Scientist: The target is a TlpA family protein disulfide reductase from Bacillales.

Target sequence: MTACGSNTNDKTSKYGFEKTDIQGETIGLSEEKPTLIYFMAAWCPTCVGGEKVFAELHKQYGDKVQLITVDIDPSVDTKEQLKKFQQKYGGNWPHVIDENQEMAKKFQVKQLEEVSLINLKGEQVFRGVNPSLEELQEALANEGVTR

Starting minibinder: GRVFSRRERRYFRALKRFFRRKYRRTGKLRFLHLARFMRLLEFGELDQVPDDFDYDEHFEFMERNFLQ

Modelled complex:
Amino acid sequence: MTACGSNTNDKTSKYGFEKTDIQGETIGLSEEKPTLIYFMAAWCPTCVGGEKVFAELHKQYGDKVQLITVDIDPSVDTKEQLKKFQQKYGGNWPHVIDENQEMAKKFQVKQLEEVSLINLKGEQVFRGVNPSLEELQEALANEGVTR
Amino acid sequence: GRVFSRRERRYFRALKRFFRRKYRRTGKLRFLHLARFMRLLEFGELDQVPDDFDYDEHFEFMERNFLQ
């Protein structure tokens, strides 16, 4: 059976990527659980809301979903600024500076506060701007993930 | 929440216009979002801003980094 034989995190795949987070850990799409990605900037005041929604998802879902926060304004935000943002508003999940804008381009990010959900097949099954906790819970449920 | 004076709201309106001009000139998303935030402050629409948000820290950062 080769229906799930392709490597969904291959850099040549549509949404596959490999990045080093601000703690020095290598991250990319998970082969075991869906990935929720929050595109933001640490300097952006209205981005705090989405980070807090991710903090609540982290509390509710634990290891059932991979969360990643991505800062897409690297010319302004440093690792230290994103670390401070994480410590104040977020939690213990990967935070990444998109140094070469690779992720913003690959995910076709058009504005801050976008969230993408990528399933185990490497497909984007949700995309929204500043989605509510309830919208993200529904998106996860549609992929068979419950709290 | 935080309540801004009439003088402060006039300042936010001026910054909103400044950042809109910067966005038109540069195309950079940061200026679009800064203008949107100034509009929220101008009109007191603060429900999207966390209660623990440090406005003074943000204004200091903004003035240092974005008003050139």
């Amino acid at each position: 059976m080769t229906a799930c034989g392709s490597n969904t995190n291959d850099k040549t795949s549509k949404y596959g990527f490999e990045k080093t987070d601000i703690q020095g850990e290598t991250i990319g799409l998970s082969e075991e659980k869906p990935t929720l990605i929050y595109f933001m900037a640490a300097w952006c005041p209205t981005c705090v809301g989405g980070e807090k929604v991710f903090a609540e998802l982290h509390k509710q879902y634990g290891d059932k979903v991979q969360l990643i926060t991505v800062d897409i304004d690297p010319s302004v935000d440093t690792k230290e600024q994103l670390k401070k943002f994480q410590q104040k508003y977020g939690g213990n999940w990967p935070h990444v500076i998109d140094e070469n804008q690779e992720m913003a381009k690959k995910f076709q990010v058009k504005q801050l506060e976008e969230v993408s959900l990528i399933n185990l097949k490497g497909e984007q099954v949700f995309r929204g701007v500043n989605p509510s906790l309830e919208e993200l819970q529904e998106a996860l449920a549609n992929e068979g993930v419950t709290r | 929440g935080r309540v801004f004076s009439r003088r402060e709201r006039r300042y936010f309106r001026a910054l909103k216009r400044f950042f809109r001009r910067k966005y038109r000139r540069t195309g950079k998303l940061r200026f679009l979002h800064l203008a949107r935030f100034m509009r929220l402050l101008e009109f007191g629409e603060l429900d999207q801003v966390p209660d623990d948000f440090d406005y003074d820290e943000h204004f200091e950062f903004m003035e240092r980094n974005f008003l050139q």

All structures and binding outcomes here are computed predictions, not measurements.

What happens on changing both of the binder's phenylalanines 37 and 66 to leucine?

Colleague: The modelled interface deteriorates. Phe37 in helix 2 rests on target Pro45, and Phe66 in helix 3 on target Trp43 and Val76. With the leucines, the binder cannot be placed reliably. Either ring, or both, may be needed, so the starting design remains our reference, the best so far.

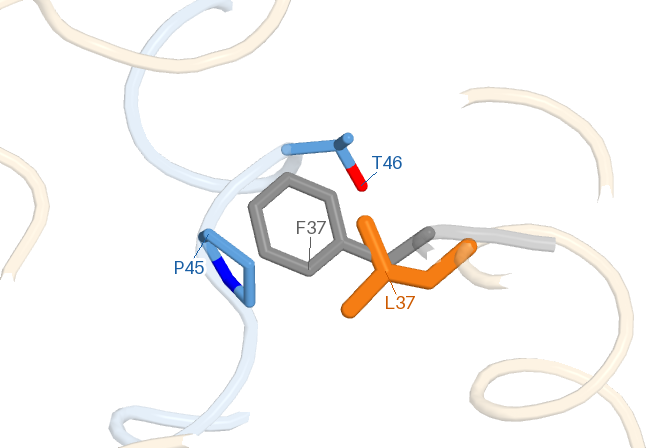
Phenylalanine 37 to leucine beside target Pro45 and Thr46, with the old side chain gray, the new one orange and target residues blue. Throughout, dashed lines are the polar contacts of just the one model drawn; the text goes by what most predictions agree on, which may be fewer bonds.

Scientist: What about histidine 58 to phenylalanine, in helix 3?

Colleague: A predicted gain, and this design becomes the reference. Both rings lie against target Pro45, but the less polar phenylalanine probably suits proline's hydrocarbon ring better. Binder His33 also picks up contact with target Gln111.

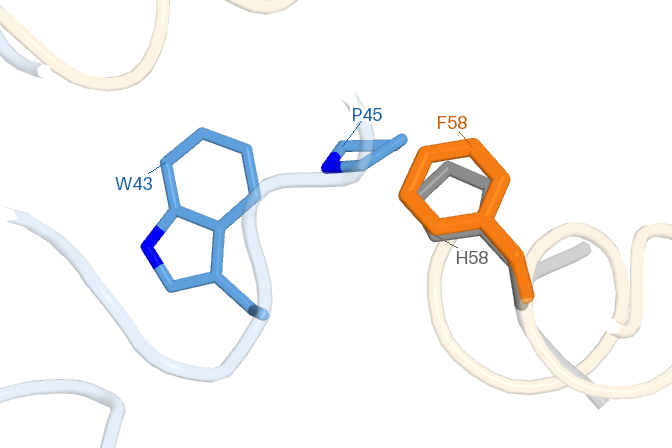
Histidine 58 to phenylalanine, with target Trp43 and Pro45.

Scientist: And phenylalanine 58 to tyrosine?

Colleague: Computed binding is about level, so Phe58 stays. Tyrosine still meets target Pro45, and its hydroxyl seems tolerated. Elsewhere, binder Leu29 reaches target Val109, while binder His33 trades target Gln111 and a hydrogen bond to the Leu112 backbone for Trp43 and Cys44.

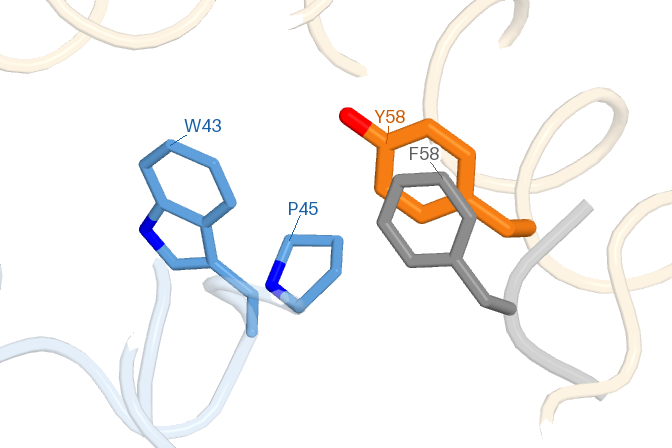
Phenylalanine 58 to tyrosine, with target Trp43 and Pro45.

Scientist: How does lysine 28 to leucine fare, in the loop before helix 2?

Colleague: It is predicted to strengthen binding and is carried forward. Neither side chain touches the target consistently, so the contacts don't explain the gain.

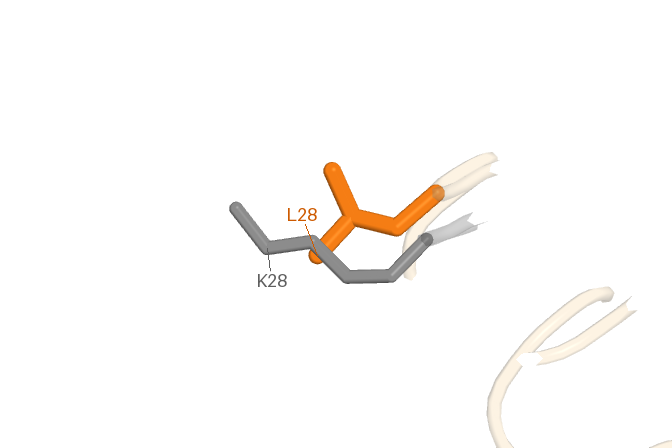
Lysine 28 to leucine, with no target residue near enough to draw.

Scientist: And arginine 17 to phenylalanine, in helix 1?

Colleague: Computed binding goes up, and Phe17 joins the reference. Neither residue has lasting contact with the target. A hydrogen bond appears between binder Gln48 and target Asn130, so the effect may be indirect.

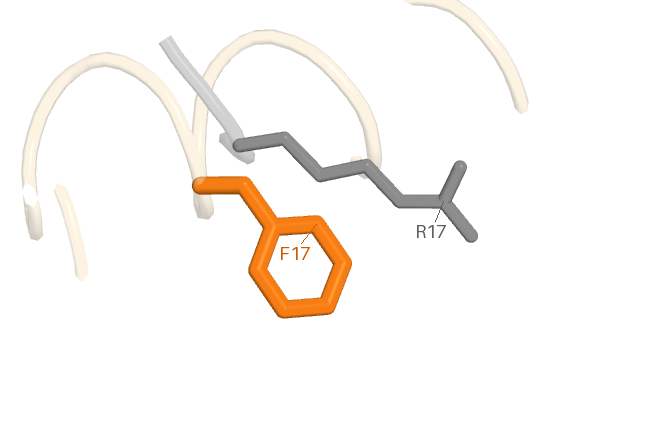
Arginine 17 to phenylalanine, with no target residue close enough to show.

Scientist: What does leucine 29 to asparagine do, in helix 2?

Colleague: It brings a predicted loss, so Leu29 stays. Leucine nestles against target Val109 and Lys110, which asparagine only grazes, and binder Arg30 stops packing against target Asp73. Valine and the hydrocarbon stem of lysine probably prefer a nonpolar neighbour.

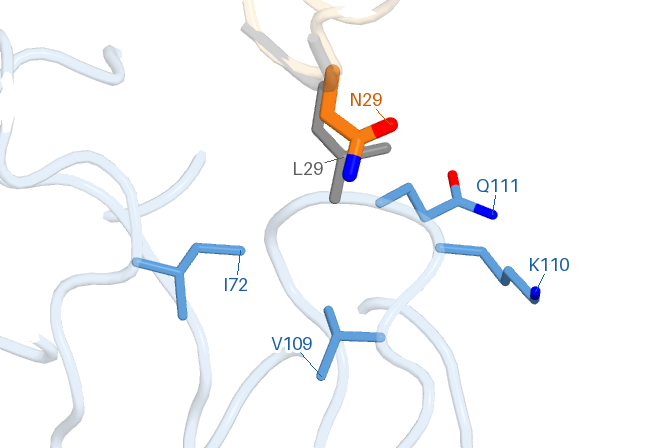
Leucine 29 to asparagine, with target Ile72, Val109, Lys110 and Gln111.

Scientist: Suppose histidine 33 to alanine, in helix 2, comes with proline 50 to glutamate, in a loop?

Colleague: The modelled interface improves, and both replacements enter the reference. By now His33 touches target Trp43, Cys44 and Leu112 and hydrogen-bonds to Thr46; alanine keeps only Leu112. Glu50 preserves proline's contact with target Val48 and adds a salt bridge to Lys52.

Binder Leu29 and Leu32 also gain target Gln111, and binder Phe58 gains target Trp43, while binder Gln48 and Phe61 lose target Thr46 and Val76, respectively. The charge pair may help, or the smaller alanine may let its neighbours settle, but their effects can't be separated.

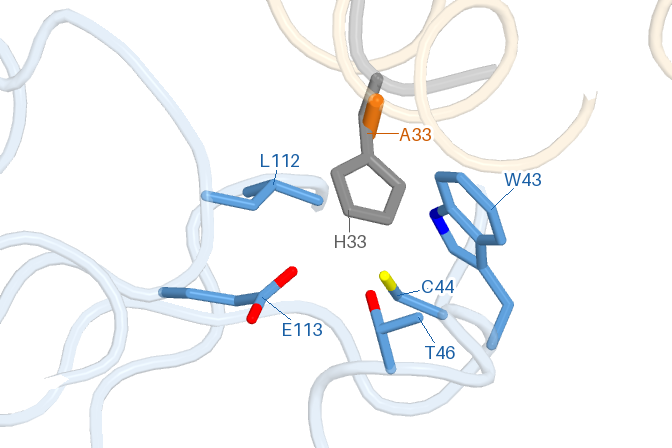
Histidine 33 to alanine, with target Trp43, Cys44, Thr46 and Leu112.

Scientist: What about tyrosine 23 to asparagine, in helix 1, together with phenylalanine 58 to leucine?

Colleague: A large predicted loss, and neither is kept. In the reference, Tyr23 only brushes target Lys110, while Phe58 sits against target Trp43 and Pro45. This design has no dependable bound arrangement, and alone it can't show which replacement is responsible.

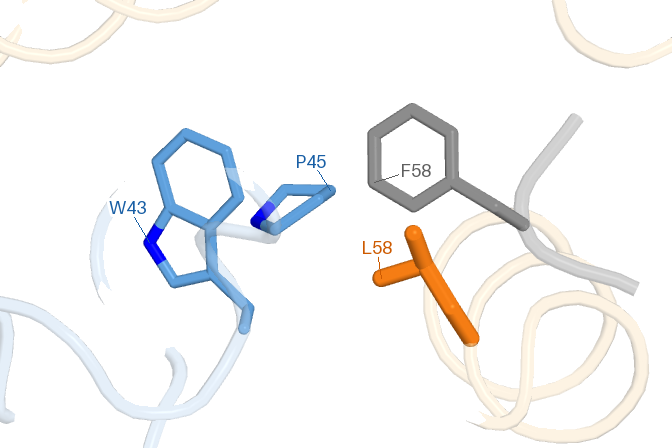
Phenylalanine 58 to leucine, with target Trp43 and Pro45.

Scientist: And phenylalanine 37 to asparagine?

Colleague: Computed binding goes down, so Phe37 stays. Asparagine retains the ring's contacts with target Pro45 and Thr46 and adds hydrogen bonds to Thr46's backbone and side chain. The binder shifts: its Arg36 swaps a hydrogen bond to target Gln111 for a salt bridge to Glu113, and its Arg30 loses target Val76. Its Asp52 backbone hydrogen-bonds to target Lys88, and its Phe53 meets target Val48. The new polar contacts, which compete with water, apparently don't make up for a broad nonpolar ring.

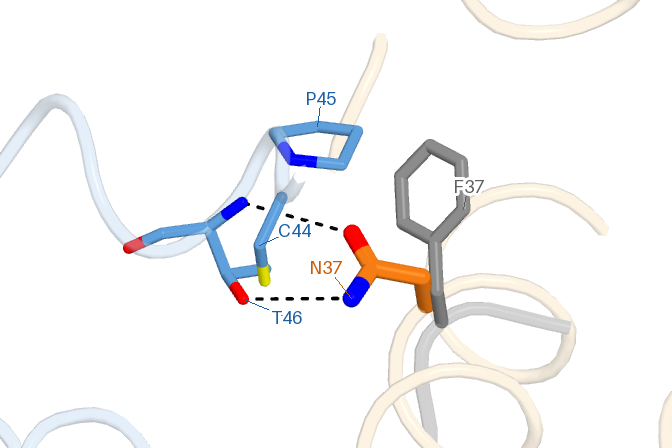
Phenylalanine 37 to asparagine, with target Cys44, Pro45 and Thr46.

Scientist: What follows from arginine 30 to leucine, in helix 2?

Colleague: The modelled interface deteriorates sharply, and the reference stands. Arginine lies along target Trp43, Asp73 and Val76, forming a salt bridge with Asp73 and a hydrogen bond to Ser75. Leucine still touches Trp43 and Asp73, but loses Val76 and can form neither polar link, which probably explains the drop. A new contact between binder Ala33 and target Trp43 doesn't compensate.

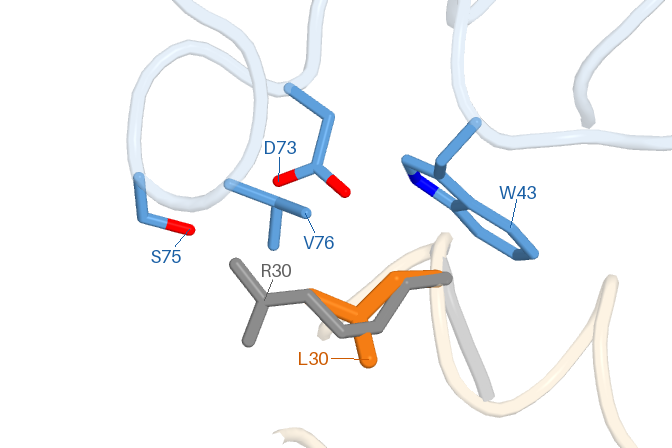
Arginine 30 to leucine, with target Trp43, Asp73, Ser75 and Val76.

Scientist: And glutamine 48 to methionine, in a loop?

Colleague: Predicted binding is essentially unchanged, so Gln48 remains. Glutamine skims target Pro45, Thr46 and Asn130, whereas methionine settles against Thr46 without evident benefit.

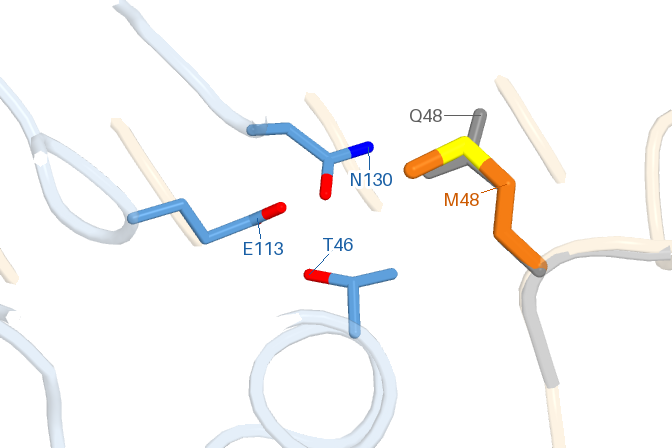
Glutamine 48 to methionine, with target Thr46, Glu113 and Asn130.

Scientist: How about arginine 30 to glutamate?

Colleague: It is predicted to weaken binding and is dropped. Glutamate keeps target Trp43 but loses Ser75 and Val76, and the salt bridge to Asp73 gives way to a likely repulsion between negative charges. Binder Phe61 regains target Val76.

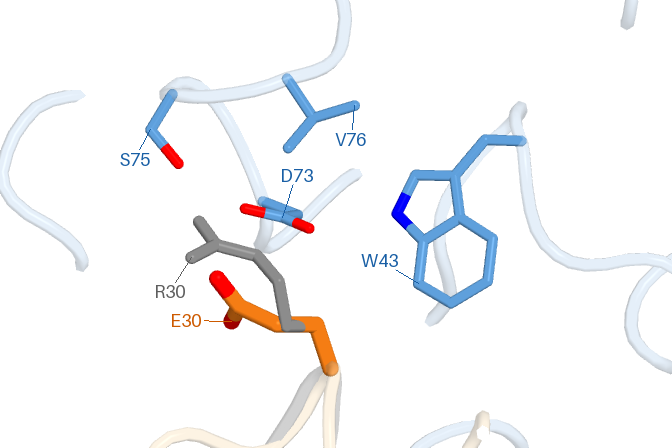
Arginine 30 to glutamate, with target Trp43, Asp73, Ser75 and Val76.

Scientist: What does tyrosine 23 to asparagine do alone?

Colleague: Computed binding falls steeply, so Tyr23 stays. The binder no longer has a reliable placement, which tyrosine's faint contact with target Lys110 hardly explains. The ring may instead support the binder's own fold.

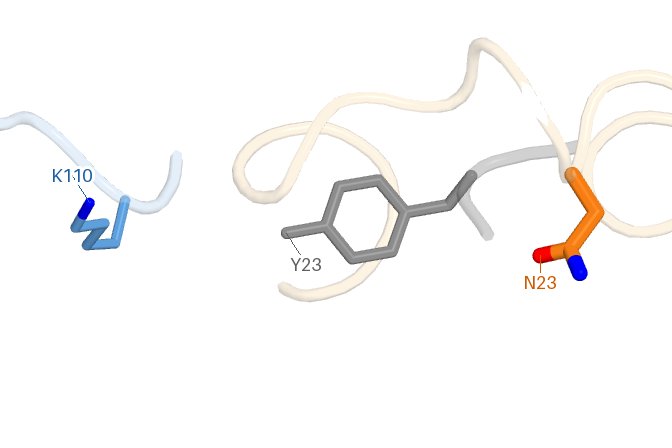
Tyrosine 23 to asparagine, laid onto the earlier design's pose, with target Lys110.

Scientist: And tyrosine 23 to tryptophan?

Colleague: The modelled interface holds about steady, leaving the reference as it is. Tryptophan has no persistent target contact, even with Lys110. That fits the inference that aromatic bulk here serves the binder's structure.

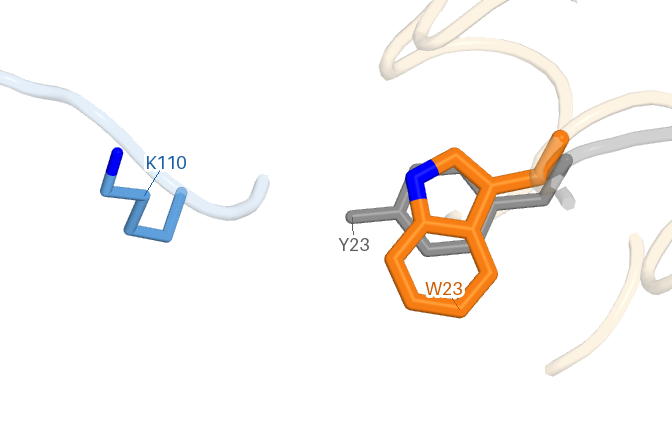
Tyrosine 23 to tryptophan, with target Lys110.

Scientist: What about arginine 30 to tyrosine?

Colleague: The predicted loss is large, and Arg30 is retained. The ring meets target Trp43 and Asp73 but lacks arginine's salt bridge, its hydrogen bond to Ser75 and its contact with Val76. Although binder Phe61 recovers target Val76, packing alone seems insufficient.

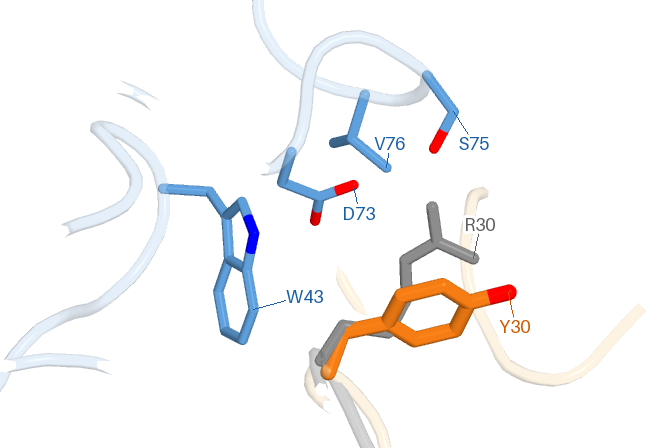
Arginine 30 to tyrosine, with target Trp43, Asp73, Ser75 and Val76.

Scientist: How does glutamate 50 to tyrosine fare?

Colleague: Computed binding goes down, so Glu50 stays. Tyrosine keeps target Val48 and adds packing and a hydrogen bond with target Tyr89, but gives up the salt bridge to Lys52. That suggests the charge pair is worth more.

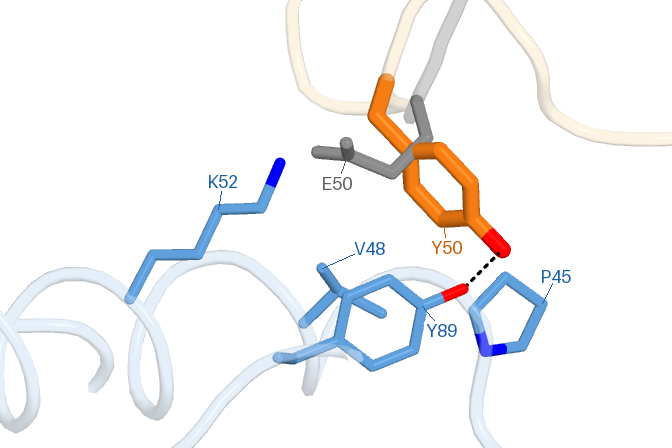
Glutamate 50 to tyrosine, with target Val48, Lys52 and Tyr89.

Scientist: And arginine 30 to asparagine?

Colleague: It is predicted to weaken binding greatly and isn't kept. No trustworthy bound arrangement emerges. Short, neutral asparagine presumably cannot reproduce arginine's reach across target Trp43, Asp73, Ser75 and Val76. The contacts don't explain why glutamate, despite its charge, costs less than the neutral replacements.

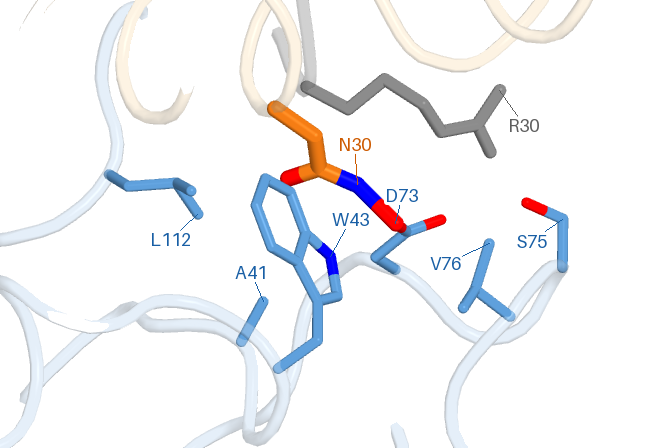
Arginine 30 to asparagine, with target Trp43, Asp73, Ser75 and Val76.

Scientist: What does phenylalanine 58 to leucine do alone?

Colleague: The modelled interface deteriorates severely, so Phe58 stays. Leucine holds target Pro45 but loses Trp43, while target Val76 loses binder Arg30 and gains binder Phe61. Since tyrosine roughly matches phenylalanine and histidine trails it, a large, mostly nonpolar ring seems to suit this spot.

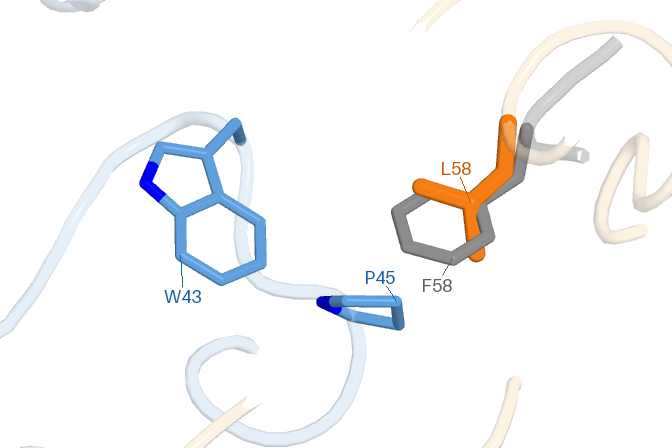
Phenylalanine 58 to leucine, with target Trp43 and Pro45.

Scientist: Which design is best overall?

Colleague: The one combining arginine 17 to phenylalanine, lysine 28 to leucine, histidine 33 to alanine, proline 50 to glutamate and histidine 58 to phenylalanine. It shows a large predicted gain over the start, with a confidently modelled interface.

Final sequence: GRVFSRRERRYFRALKFFFRRKYRRTGLLRFLALARFMRLLEFGELDQVEDDFDYDEFFEFMERNFLQ

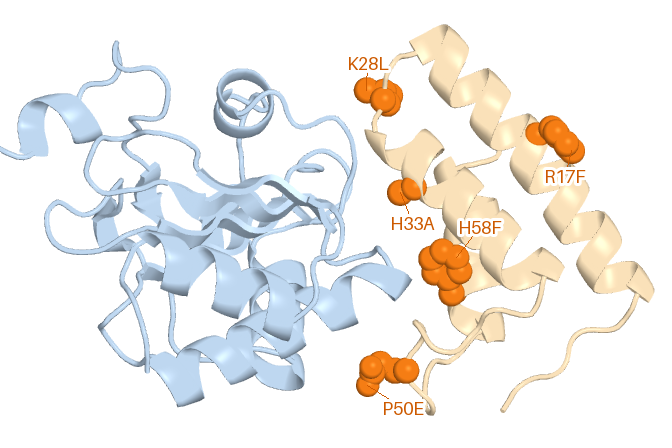
The final complex, with the target pale blue, the binder pale orange and side chains that differ from the start as orange spheres.

Scientist: So what does this target want from a binder?

Colleague: The predictions favor nonpolar, largely aromatic cover over target Trp43 and Pro45. Binder Phe58 spans both; binder Leu34, Phe61 and Phe66 meet the tryptophan, and binder Phe37 and Phe53 the proline. Alongside, binder Leu29, Leu32, Ala33 and Arg36 line the target loop from Val109 to Leu112.

They also favor complementary charges: arginine at binder position 30 for target Asp73, and glutamate at 50 for target Lys52. Away from the main contacts, they prefer binder Phe17, Leu28 and a large aromatic at 23.

They argue against trading Arg30 for leucine, tyrosine, asparagine or glutamate, shrinking Phe58 to leucine, and putting asparagine at 23, 29 or 37. At binder positions 37 and 50, extra hydrogen bonds are not predicted to repay a lost ring or salt bridge.